The target is translation initiation factor IF-3 from a bacterium of the candidate phyla.

Target sequence: MAVNEEIKAKKVRLIDAQGKQMGIFTREKALEIAQNEGLDLVEVAPQANPPVCRILDYGKFKYQLEKKRKKTRKKHASNTLKEIRLSYQIGDHDLQIKVRKVQQFLKEGHRVKLSIRFRGRENIYQEEGKHLLEKVVKEVEDIGKAEAAPSVSGRKMEQYLIPK

Starting binder sequence: PTEDEAMDILIKLWAKAMDELDLDSMKKVSALFAALPGPGQPGAPNWSEEEFKRRVRELLRKFGLERYIPIIDQ

Predicted starting complex, target first:
């Protein structure tokens, strides 16, 4: 965005700090109005004829943008991998709830880790755990895909899904 | 619509994009100011207010900004 002296248009449509139209002014008059309020003139629609400019605190605006970008970047980093834990004993109703969450996360662009943890004798059901994971993968195959086959480490079986 | 009425609609859309702090949405809404000829400009269609709003809705859908459509009538 062009700001203050960076604005090259001779005339601008001016919007005040409250968002109200003030009409069409010369660039010089618009700058004067912004300066008298202790604010900045920001060219918000350069492609308009005349270009549209708004009076606002550009430093505050830039700070809020950077703060939001950091929050969004942090949120995406903390949410780039979502874990959905499945019990080998999971019932159909609870399984459908988990599948809907997997679908939601994939639609939002997240990578999803499916995990099954076996306890004691449950680890002898690894083949049935694979079947459960294959069922989930098939139910979401329109919007996601497995990165690789399920992996087993100790008493844990994991598979990662990514959005298509 | 009068030029001021048309501009007020576009300003409302831009203000929403600014409140969301979404630079991409702000750029797309800013393009509406260039893409929609104002009333009384050379070559501008003689649109009723409803025809102007319909055109704005069409462009919002094209830009993936359907969530802004309810603002037009606010």
């Amino acid at each position: 965005m062009a700001v203050n002296e960076e604005i090259k248009a001779k005339k601008v449509r001016l919007i005040d700090a409250q968002g109200k139209q003030m009409g069409i002014f010369t660039r010089e008059k618009a700058l004067e109005i912004a300066q008298n309020e202790g604010l900045d003139l920001v060219e918000v629609a350069p492609q308009a004829n005349p270009p549209v400019c708004r009076i606002l605190d550009y430093g505050k605006f830039k700070y809020q943008l950077e703060k939001k970008r950091k929050k969004t970047r942090k949120k995406h980093a903390s949410n780039t991998l979502k874990e959905i834990r499945l019990s080998y004993q999971i019932g159909d109703h609870d399984l459908q709830i988990k599948v809907r969450k997997v679908q939601q996360f994939l639609k939002e662009g997240h990578r999803v880790k499916l995990s099954i943890r076996f306890r004691g004798r449950e680890n002898i059901y690894q083949e049935e755990g694979k079947h459960l994971l294959e069922k989930v993968v098939k139910e979401v195959e329109d919007i996601g895909k497995a990165e690789a086959a399920p992996s087993v480490s100790g008493r844990k079986m994991e598979q990662y899904l990514i959005p298509k | 619509p009068t030029e001021d009425e048309a501009m007020d609609i576009l300003i409302k859309l831009w203000a929403k994009a600014m409140d969301e702090l979404d630079l991409d949405s702000m750029k797309k809404v800013s393009a509406l100011f260039a893409a929609l000829p104002g009333p009384g400009q050379p070559g501008a269609p003689n649109w009723s207010e409803e025809e102007f709003k319909r055109r704005v809705r069409e462009l919002l859908r094209k830009f993936g900004l359907e969530r802004y459509i309810p603002i037009i009538d606010q």

All structures and binding outcomes described here were computed, and none was measured.

The first variant carried M18Y and was predicted to bind far more strongly than the starting design. Met18, in the binder's first helix, had rested against the target's Leu56 and Phe61, and tyrosine kept both partners. The binder's Trp14 and Leu23 also gained contacts with those two residues, respectively. A broad, rigid ring probably covered this hydrophobic patch better than a flexible methionine did. This variant became the working design.

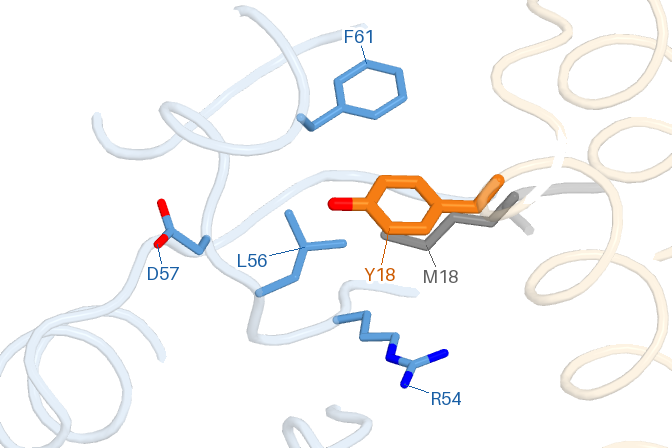
M18Y beside target Arg54, Leu56, Asp57 and Phe61, with the old side chain in gray, the new one in orange and target residues in blue. In every panel, a dashed line is a polar contact in that particular model; the discussion ignores those that don't recur across predictions.

The binder bearing M7A + L32I greatly underperformed the working design in the prediction. Met7 had lain against the target's Arg13, Gln21 and Val52, whereas alanine reached only Arg13. Position 32, in the second helix, had no lasting target contact with either side chain, although a β-branched isoleucine can strain a helix. The loss could not be assigned to either edit, and neither was kept.

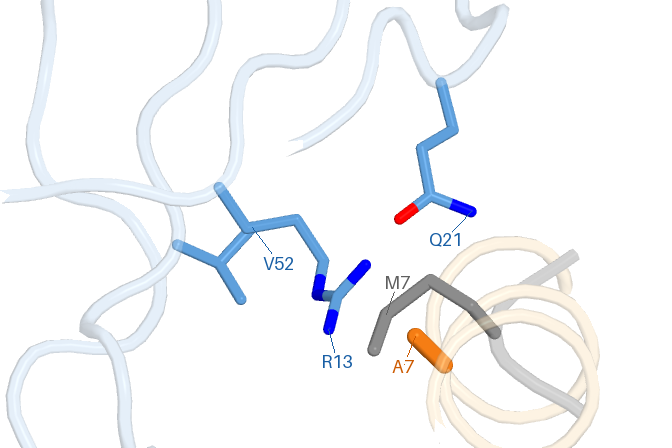
M7A with target Arg13, Gln21 and Val52.

The predicted outcome of D4L was no real change in binding. This first-helix position made a backbone hydrogen bond with the target's Gln21, and the bond survived the exchange, consistent with an interaction that depended little on the side chain. Asp4 stayed.

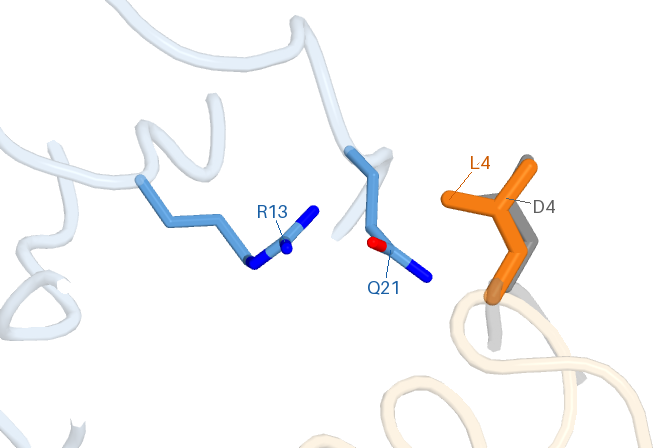
D4L with target Arg13 and Gln21.

With D8I + S30E, the binder was expected to bind far more weakly than the working design. No reliable bound arrangement emerged, so the new contacts were unknown. Binder Asp8 had hydrogen-bonded to target Gln21, and binder Ser30 to the backbone of target Val44. An isoleucine side chain cannot form the first bond, and glutamate may have been too long and too charged for the second site. Both edits were dropped.

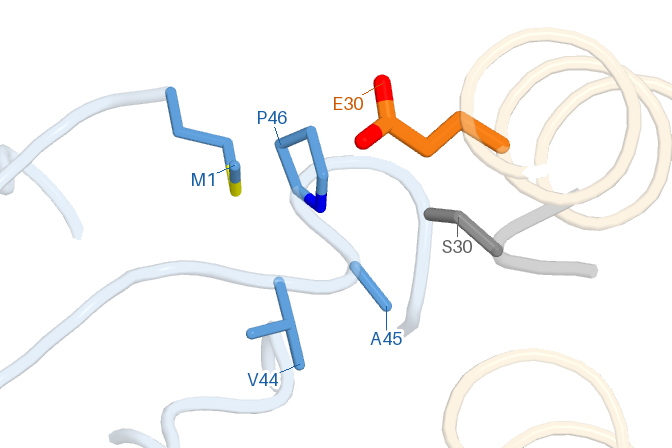
S30E with target Met1, Val44, Ala45 and Pro46.

The variant bearing A15N + P37M was predicted to outperform the working design. Ala15 had only grazed the target's Arg54, but asparagine hydrogen-bonded to both that residue and the backbone of target Gly19. An amide can donate and accept hydrogen bonds, which suits such a pair of partners. At the end of the binder's second helix, Met37 brushed target Ala48 and Asn49, where proline had made no persistent contact. The new bonds offered a plausible explanation, though the edits were not separated. Both entered the working design.

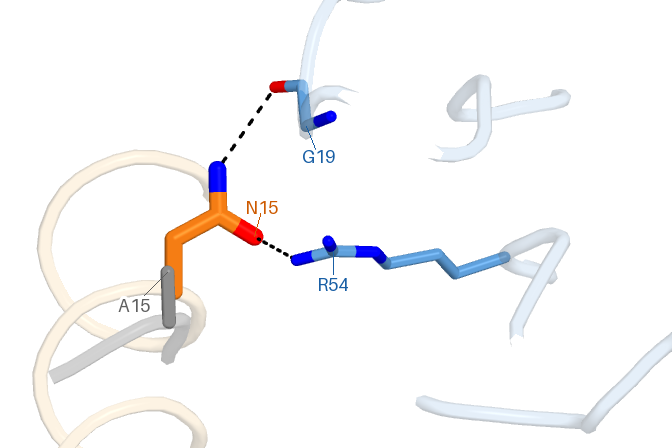
A15N with target Gly19 and Arg54.

For M7N + G38F, the computed outcome was essentially unchanged binding. Asn7 still lay against the target's Arg13 but gave up methionine's contact with target Val52. In the binder's loop, Gly38 had skimmed target Gln47, Ala48 and Asn49, while phenylalanine found no stable partner. Unless the effects cancelled, neither the lost contact nor the added ring mattered much. The working design was left as it was.

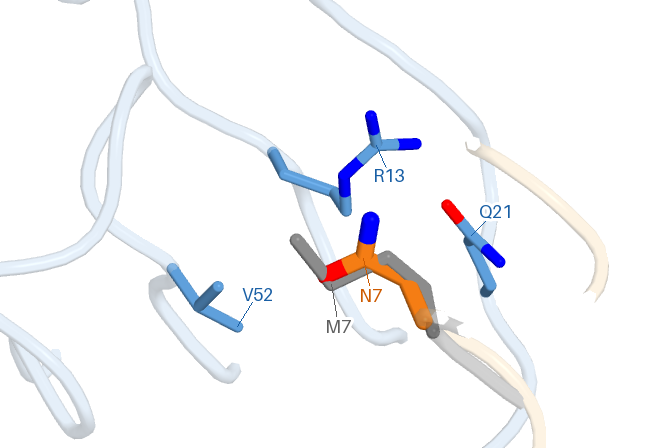
M7N with target Arg13, Gln21 and Val52.

N15E gave a binder predicted to bind more weakly than the working design. Glutamate formed a salt bridge with the target's Arg54, but the bond to the backbone of target Gly19 disappeared, as did the contact between binder Tyr18 and that arginine. A carboxylate cannot donate a hydrogen bond as an amide does, and an exposed charge pair was apparently insufficient compensation. Asn15 was retained.

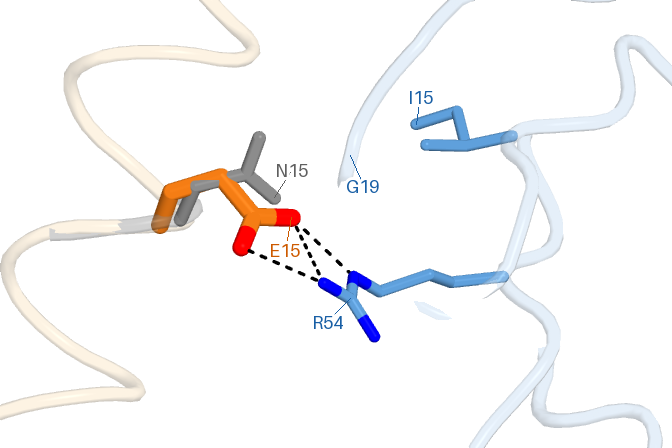
N15E with target Ile15, Gly19 and Arg54.

The binder bearing E3Q + Y18R underperformed the working design in the calculation. Neutralizing Glu3 removed its salt bridge with the target's Arg13. Arg18 kept tyrosine's contact with target Phe61, but lost target Leu56 and placed a positive charge close to target Arg54. Either the missing attraction or the new repulsion could have been responsible, and both edits were set aside.

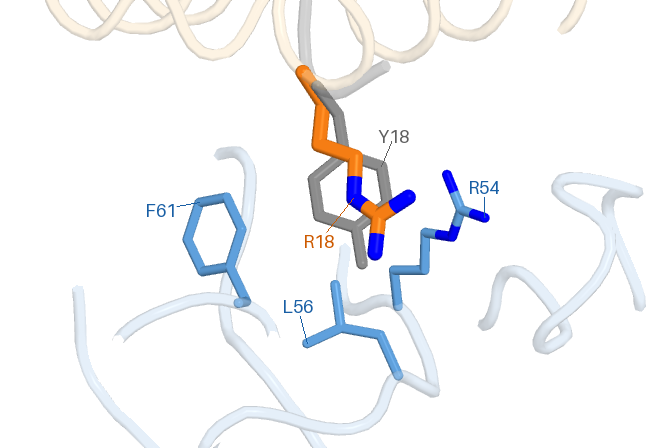
Y18R with target Arg54, Leu56 and Phe61.

The outcome of L21Y + A34L was a predicted loss of binding. Leu21, in the loop between the binder's first two helices, had nestled against the target's Phe61 and Gln64 and made a backbone hydrogen bond with target Lys68. Tyrosine kept the packing but lost the bond, perhaps because its ring shifted the loop. Leu34 met target Gln47 just as alanine had, adding no partner. Neither edit was adopted.

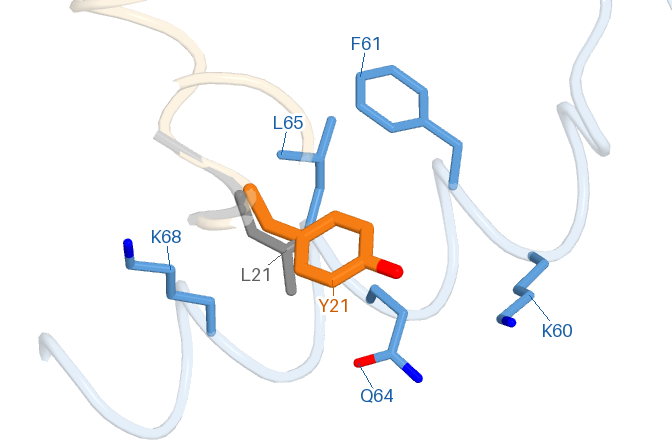
L21Y with target Lys60, Phe61, Gln64, Leu65 and Lys68.

The variant with S30Y + G38S was modelled as binding far more weakly than the working design. Tyr30 leaned on the target's Ala45 but lost serine's hydrogen bond to the backbone of target Val44, and binder Phe33 no longer reached target Val52. Ser38 retained only a glancing contact with target Gln47. The large ring may have propped the second helix away from the target, although the loop edit could have contributed. Both were discarded.

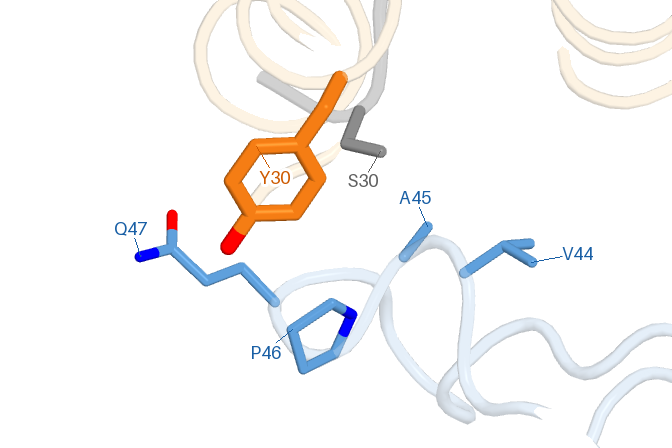
S30Y with target Val44, Ala45, Pro46 and Gln47.

The binder bearing Y18M + L21G fell far below the working design in predicted binding. Methionine still touched the target's Arg54 and Phe61, but not its Leu56. Gly21 lost leucine's packing against target Phe61 and Gln64, along with the bond to target Lys68. The variant thus undid an earlier gain and removed a neighboring hydrophobic side chain, probably leaving the patch poorly covered. Tyr18 and Leu21 remained.

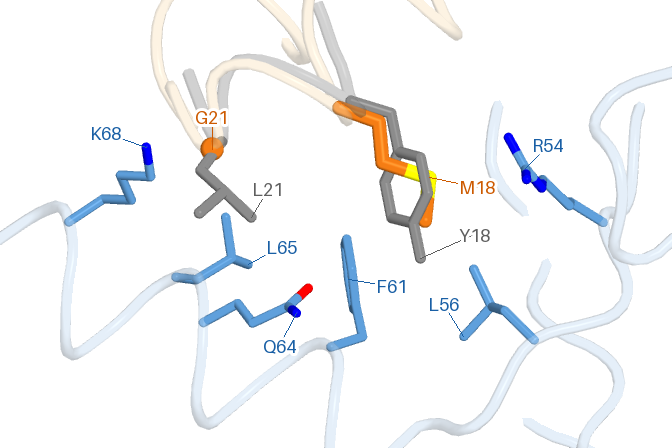
Y18M + L21G with target Arg54, Leu56, Phe61, Gln64, Leu65 and Lys68.

The computed result of D8L + L21Y was a loss of binding. Leucine could not reproduce the hydrogen bond from Asp8 to the target's Gln21, and the backbone bond from binder Asp4 to that glutamine also vanished. Tyr21 again packed against target Phe61 and Gln64 without bonding to target Lys68. With polar contacts lost at both ends of the first helix, the cost could not be apportioned. The edits were not kept.

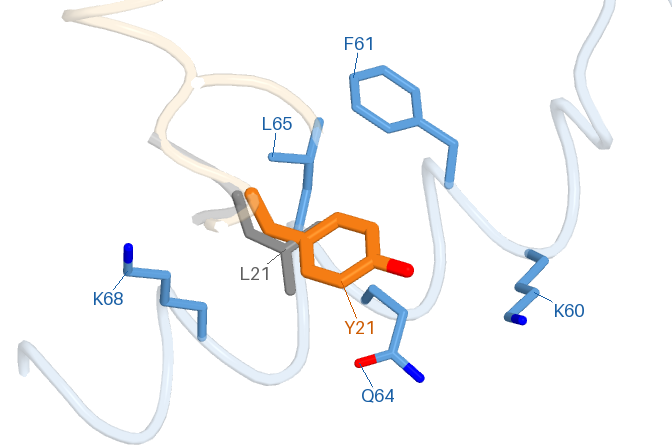
L21Y with target Lys60, Phe61, Gln64, Leu65 and Lys68.

With M7I + F33V, binding was predicted to be weaker than for the working design. Ile7 kept the target's Arg13 and traded target Val52 for target Gln21. Phe33 had spanned target Ala45 and Val52, but valine reached only Ala45. Both edits therefore withdrew from the same target valine. Since Asn7 had lost that contact without evident cost, the smaller residue at position 33 was the likelier cause. Neither edit was carried forward.

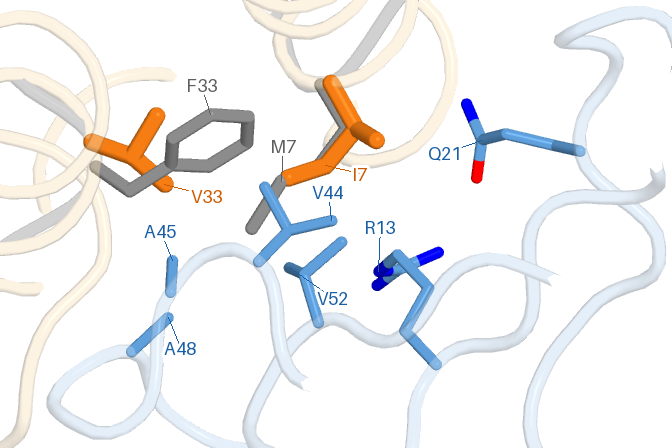
M7I + F33V with target Arg13, Gln21, Val44, Ala45, Ala48 and Val52.

The binder bearing M26I + S30N was predicted to underperform the working design by a wide margin. Met26, in the second helix, had packed against the target's Met1 and Phe61, which the shorter, branched isoleucine hardly reached. Asn30 preserved the hydrogen bond to the backbone of target Val44. Lost packing was the visible change, but the extra bulk at position 30 may also have mattered. The working design stood.

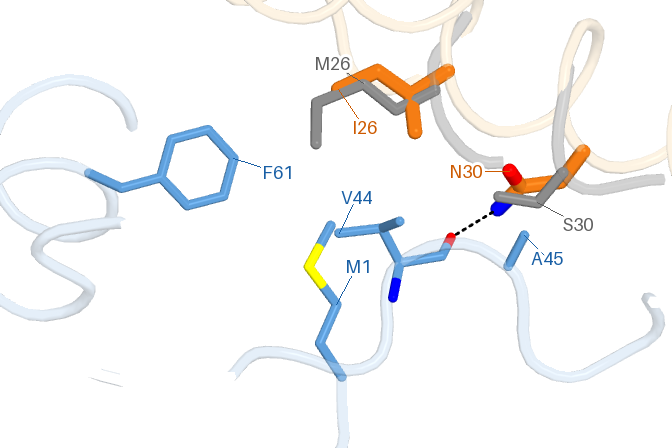
M26I + S30N with target Met1, Val44, Ala45 and Phe61.

The expected outcome of D4N + M26K was a large loss of binding. The complex could not be modelled with confidence, which left any explanation tentative. In the working design, Asp4 by now formed a salt bridge with the target's Arg13, which asparagine could not maintain. Lysine would bring a charge to the nonpolar contact with target Phe61. The earlier tolerance of D4L pointed toward position 26 as the more sensitive site. Both edits were dropped.

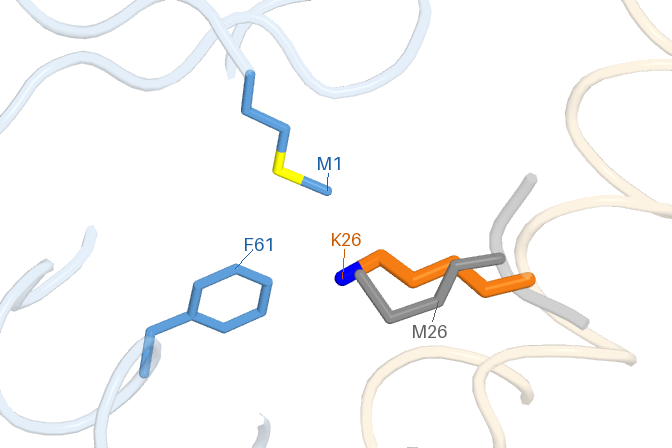
M26K with target Met1 and Phe61.

I11R + P39G produced a binder predicted to bind far more weakly than the working design. Ile11, midway along the first helix, had packed against the target's Ile15 and Gln21. Arginine instead reached the backbone of target Gly19 and lay against target Lys20, another positive residue. In the binder's loop, glycine nearly lost the contact that Pro39 had made with target Asn49. Lost hydrophobic packing and a looser loop were both plausible causes, and neither edit was retained.

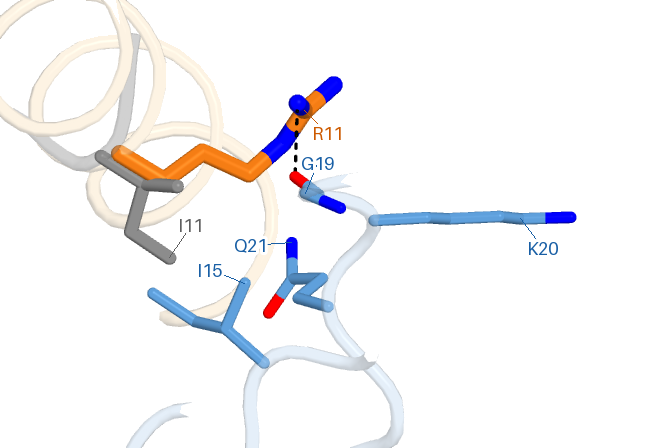
I11R with target Ile15, Gly19, Lys20 and Gln21.

The variant bearing E20Q + F33Y greatly underperformed the working design in the model. Gln20 preserved the backbone hydrogen bond to the target's Lys68, and Tyr33 still covered target Ala45 and Val52, so the contacts did little to explain the loss. Burying a hydroxyl on a nonpolar surface, or removing a negative charge near lysine, might have been costly. The edits were set aside.

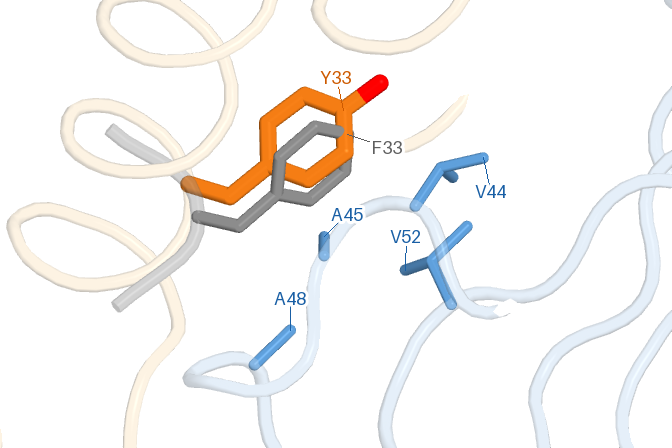
F33Y with target Val44, Ala45, Ala48 and Val52.

The outcome of M7A + E20D was a predicted gain in binding. Ala7 kept the target's Arg13 and relinquished target Val52, while Asp20 retained both the negative charge and the backbone bond to target Lys68. No new contact accounted for the improvement, and neither edit could be credited alone. The result did suggest that the earlier loss with M7A + L32I owed more to Ile32, or to that pairing, than to alanine itself. Both edits joined the working design.

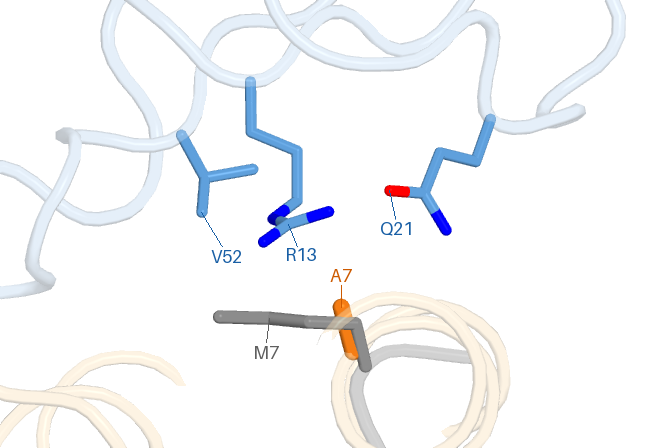
M7A with target Arg13, Gln21 and Val52.

With Y18R + G38S, the binder was computed to bind more weakly than the working design. Arg18 lost tyrosine's packing against the target's Arg54, Leu56 and Phe61 and again brought like charges together. The salt bridge between binder Glu3 and target Arg13 also disappeared, while Ser38, like glycine, merely skimmed the target's loop. Position 18 was the more probable source of the loss, and neither edit was kept.

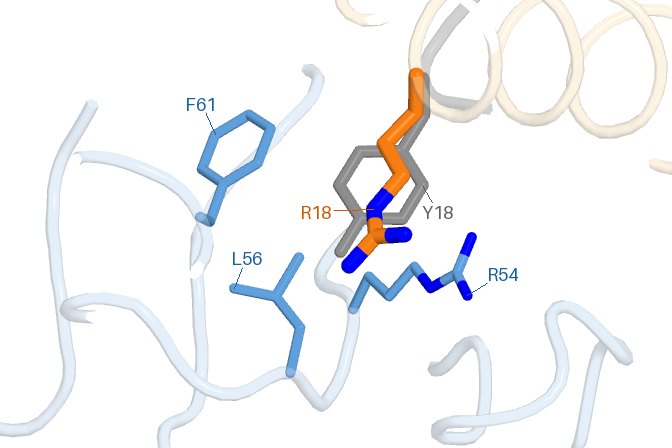
Y18R with target Arg54, Leu56 and Phe61.

The best design overall combined M7A + A15N + M18Y + E20D + P37M. Its interface was modelled with confidence, and it was predicted to bind far more strongly than the starting design.

Final binder sequence: PTEDEAADILIKLWNKAYDDLDLDSMKKVSALFAALMGPGQPGAPNWSEEEFKRRVRELLRKFGLERYIPIIDQ

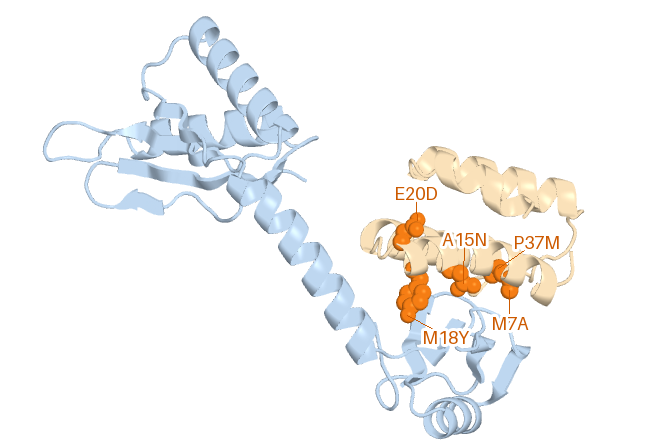
The whole final complex, with the target in pale blue, the binder in pale orange and side chains that differ from the start as orange spheres.

The predictions favored a binder that covered the target's exposed hydrophobic residues with side chains of well-matched shape. The clearest case was tyrosine at binder position 18, lying across target Arg54, Leu56 and Phe61. Binder Leu21 and Met26 completed the cover of Phe61, binder Ile11 and Trp14 met target Ile15 and Val44, and binder Phe33 spanned target Ala45, Ala48 and Val52.

Around this core, the favored polar residues were a neutral amide at binder position 15, linking target Gly19 and Arg54, and a small serine at position 30 for the backbone of target Val44. The best design also kept acidic residues at positions 3 and 4 for target Arg13, at 8 for target Gln21 and at 20 near target Lys68, although position 4 had tolerated leucine. Position 7 did not need a large side chain.

The predictions argued against glutamate at binder position 15, positive charge at 11, 18 or 26, anything larger than serine at 30, and the tested replacements for Asp8, Leu21, Met26 and Phe33. Apart from the first, these cautions rested on paired edits and were correspondingly less certain.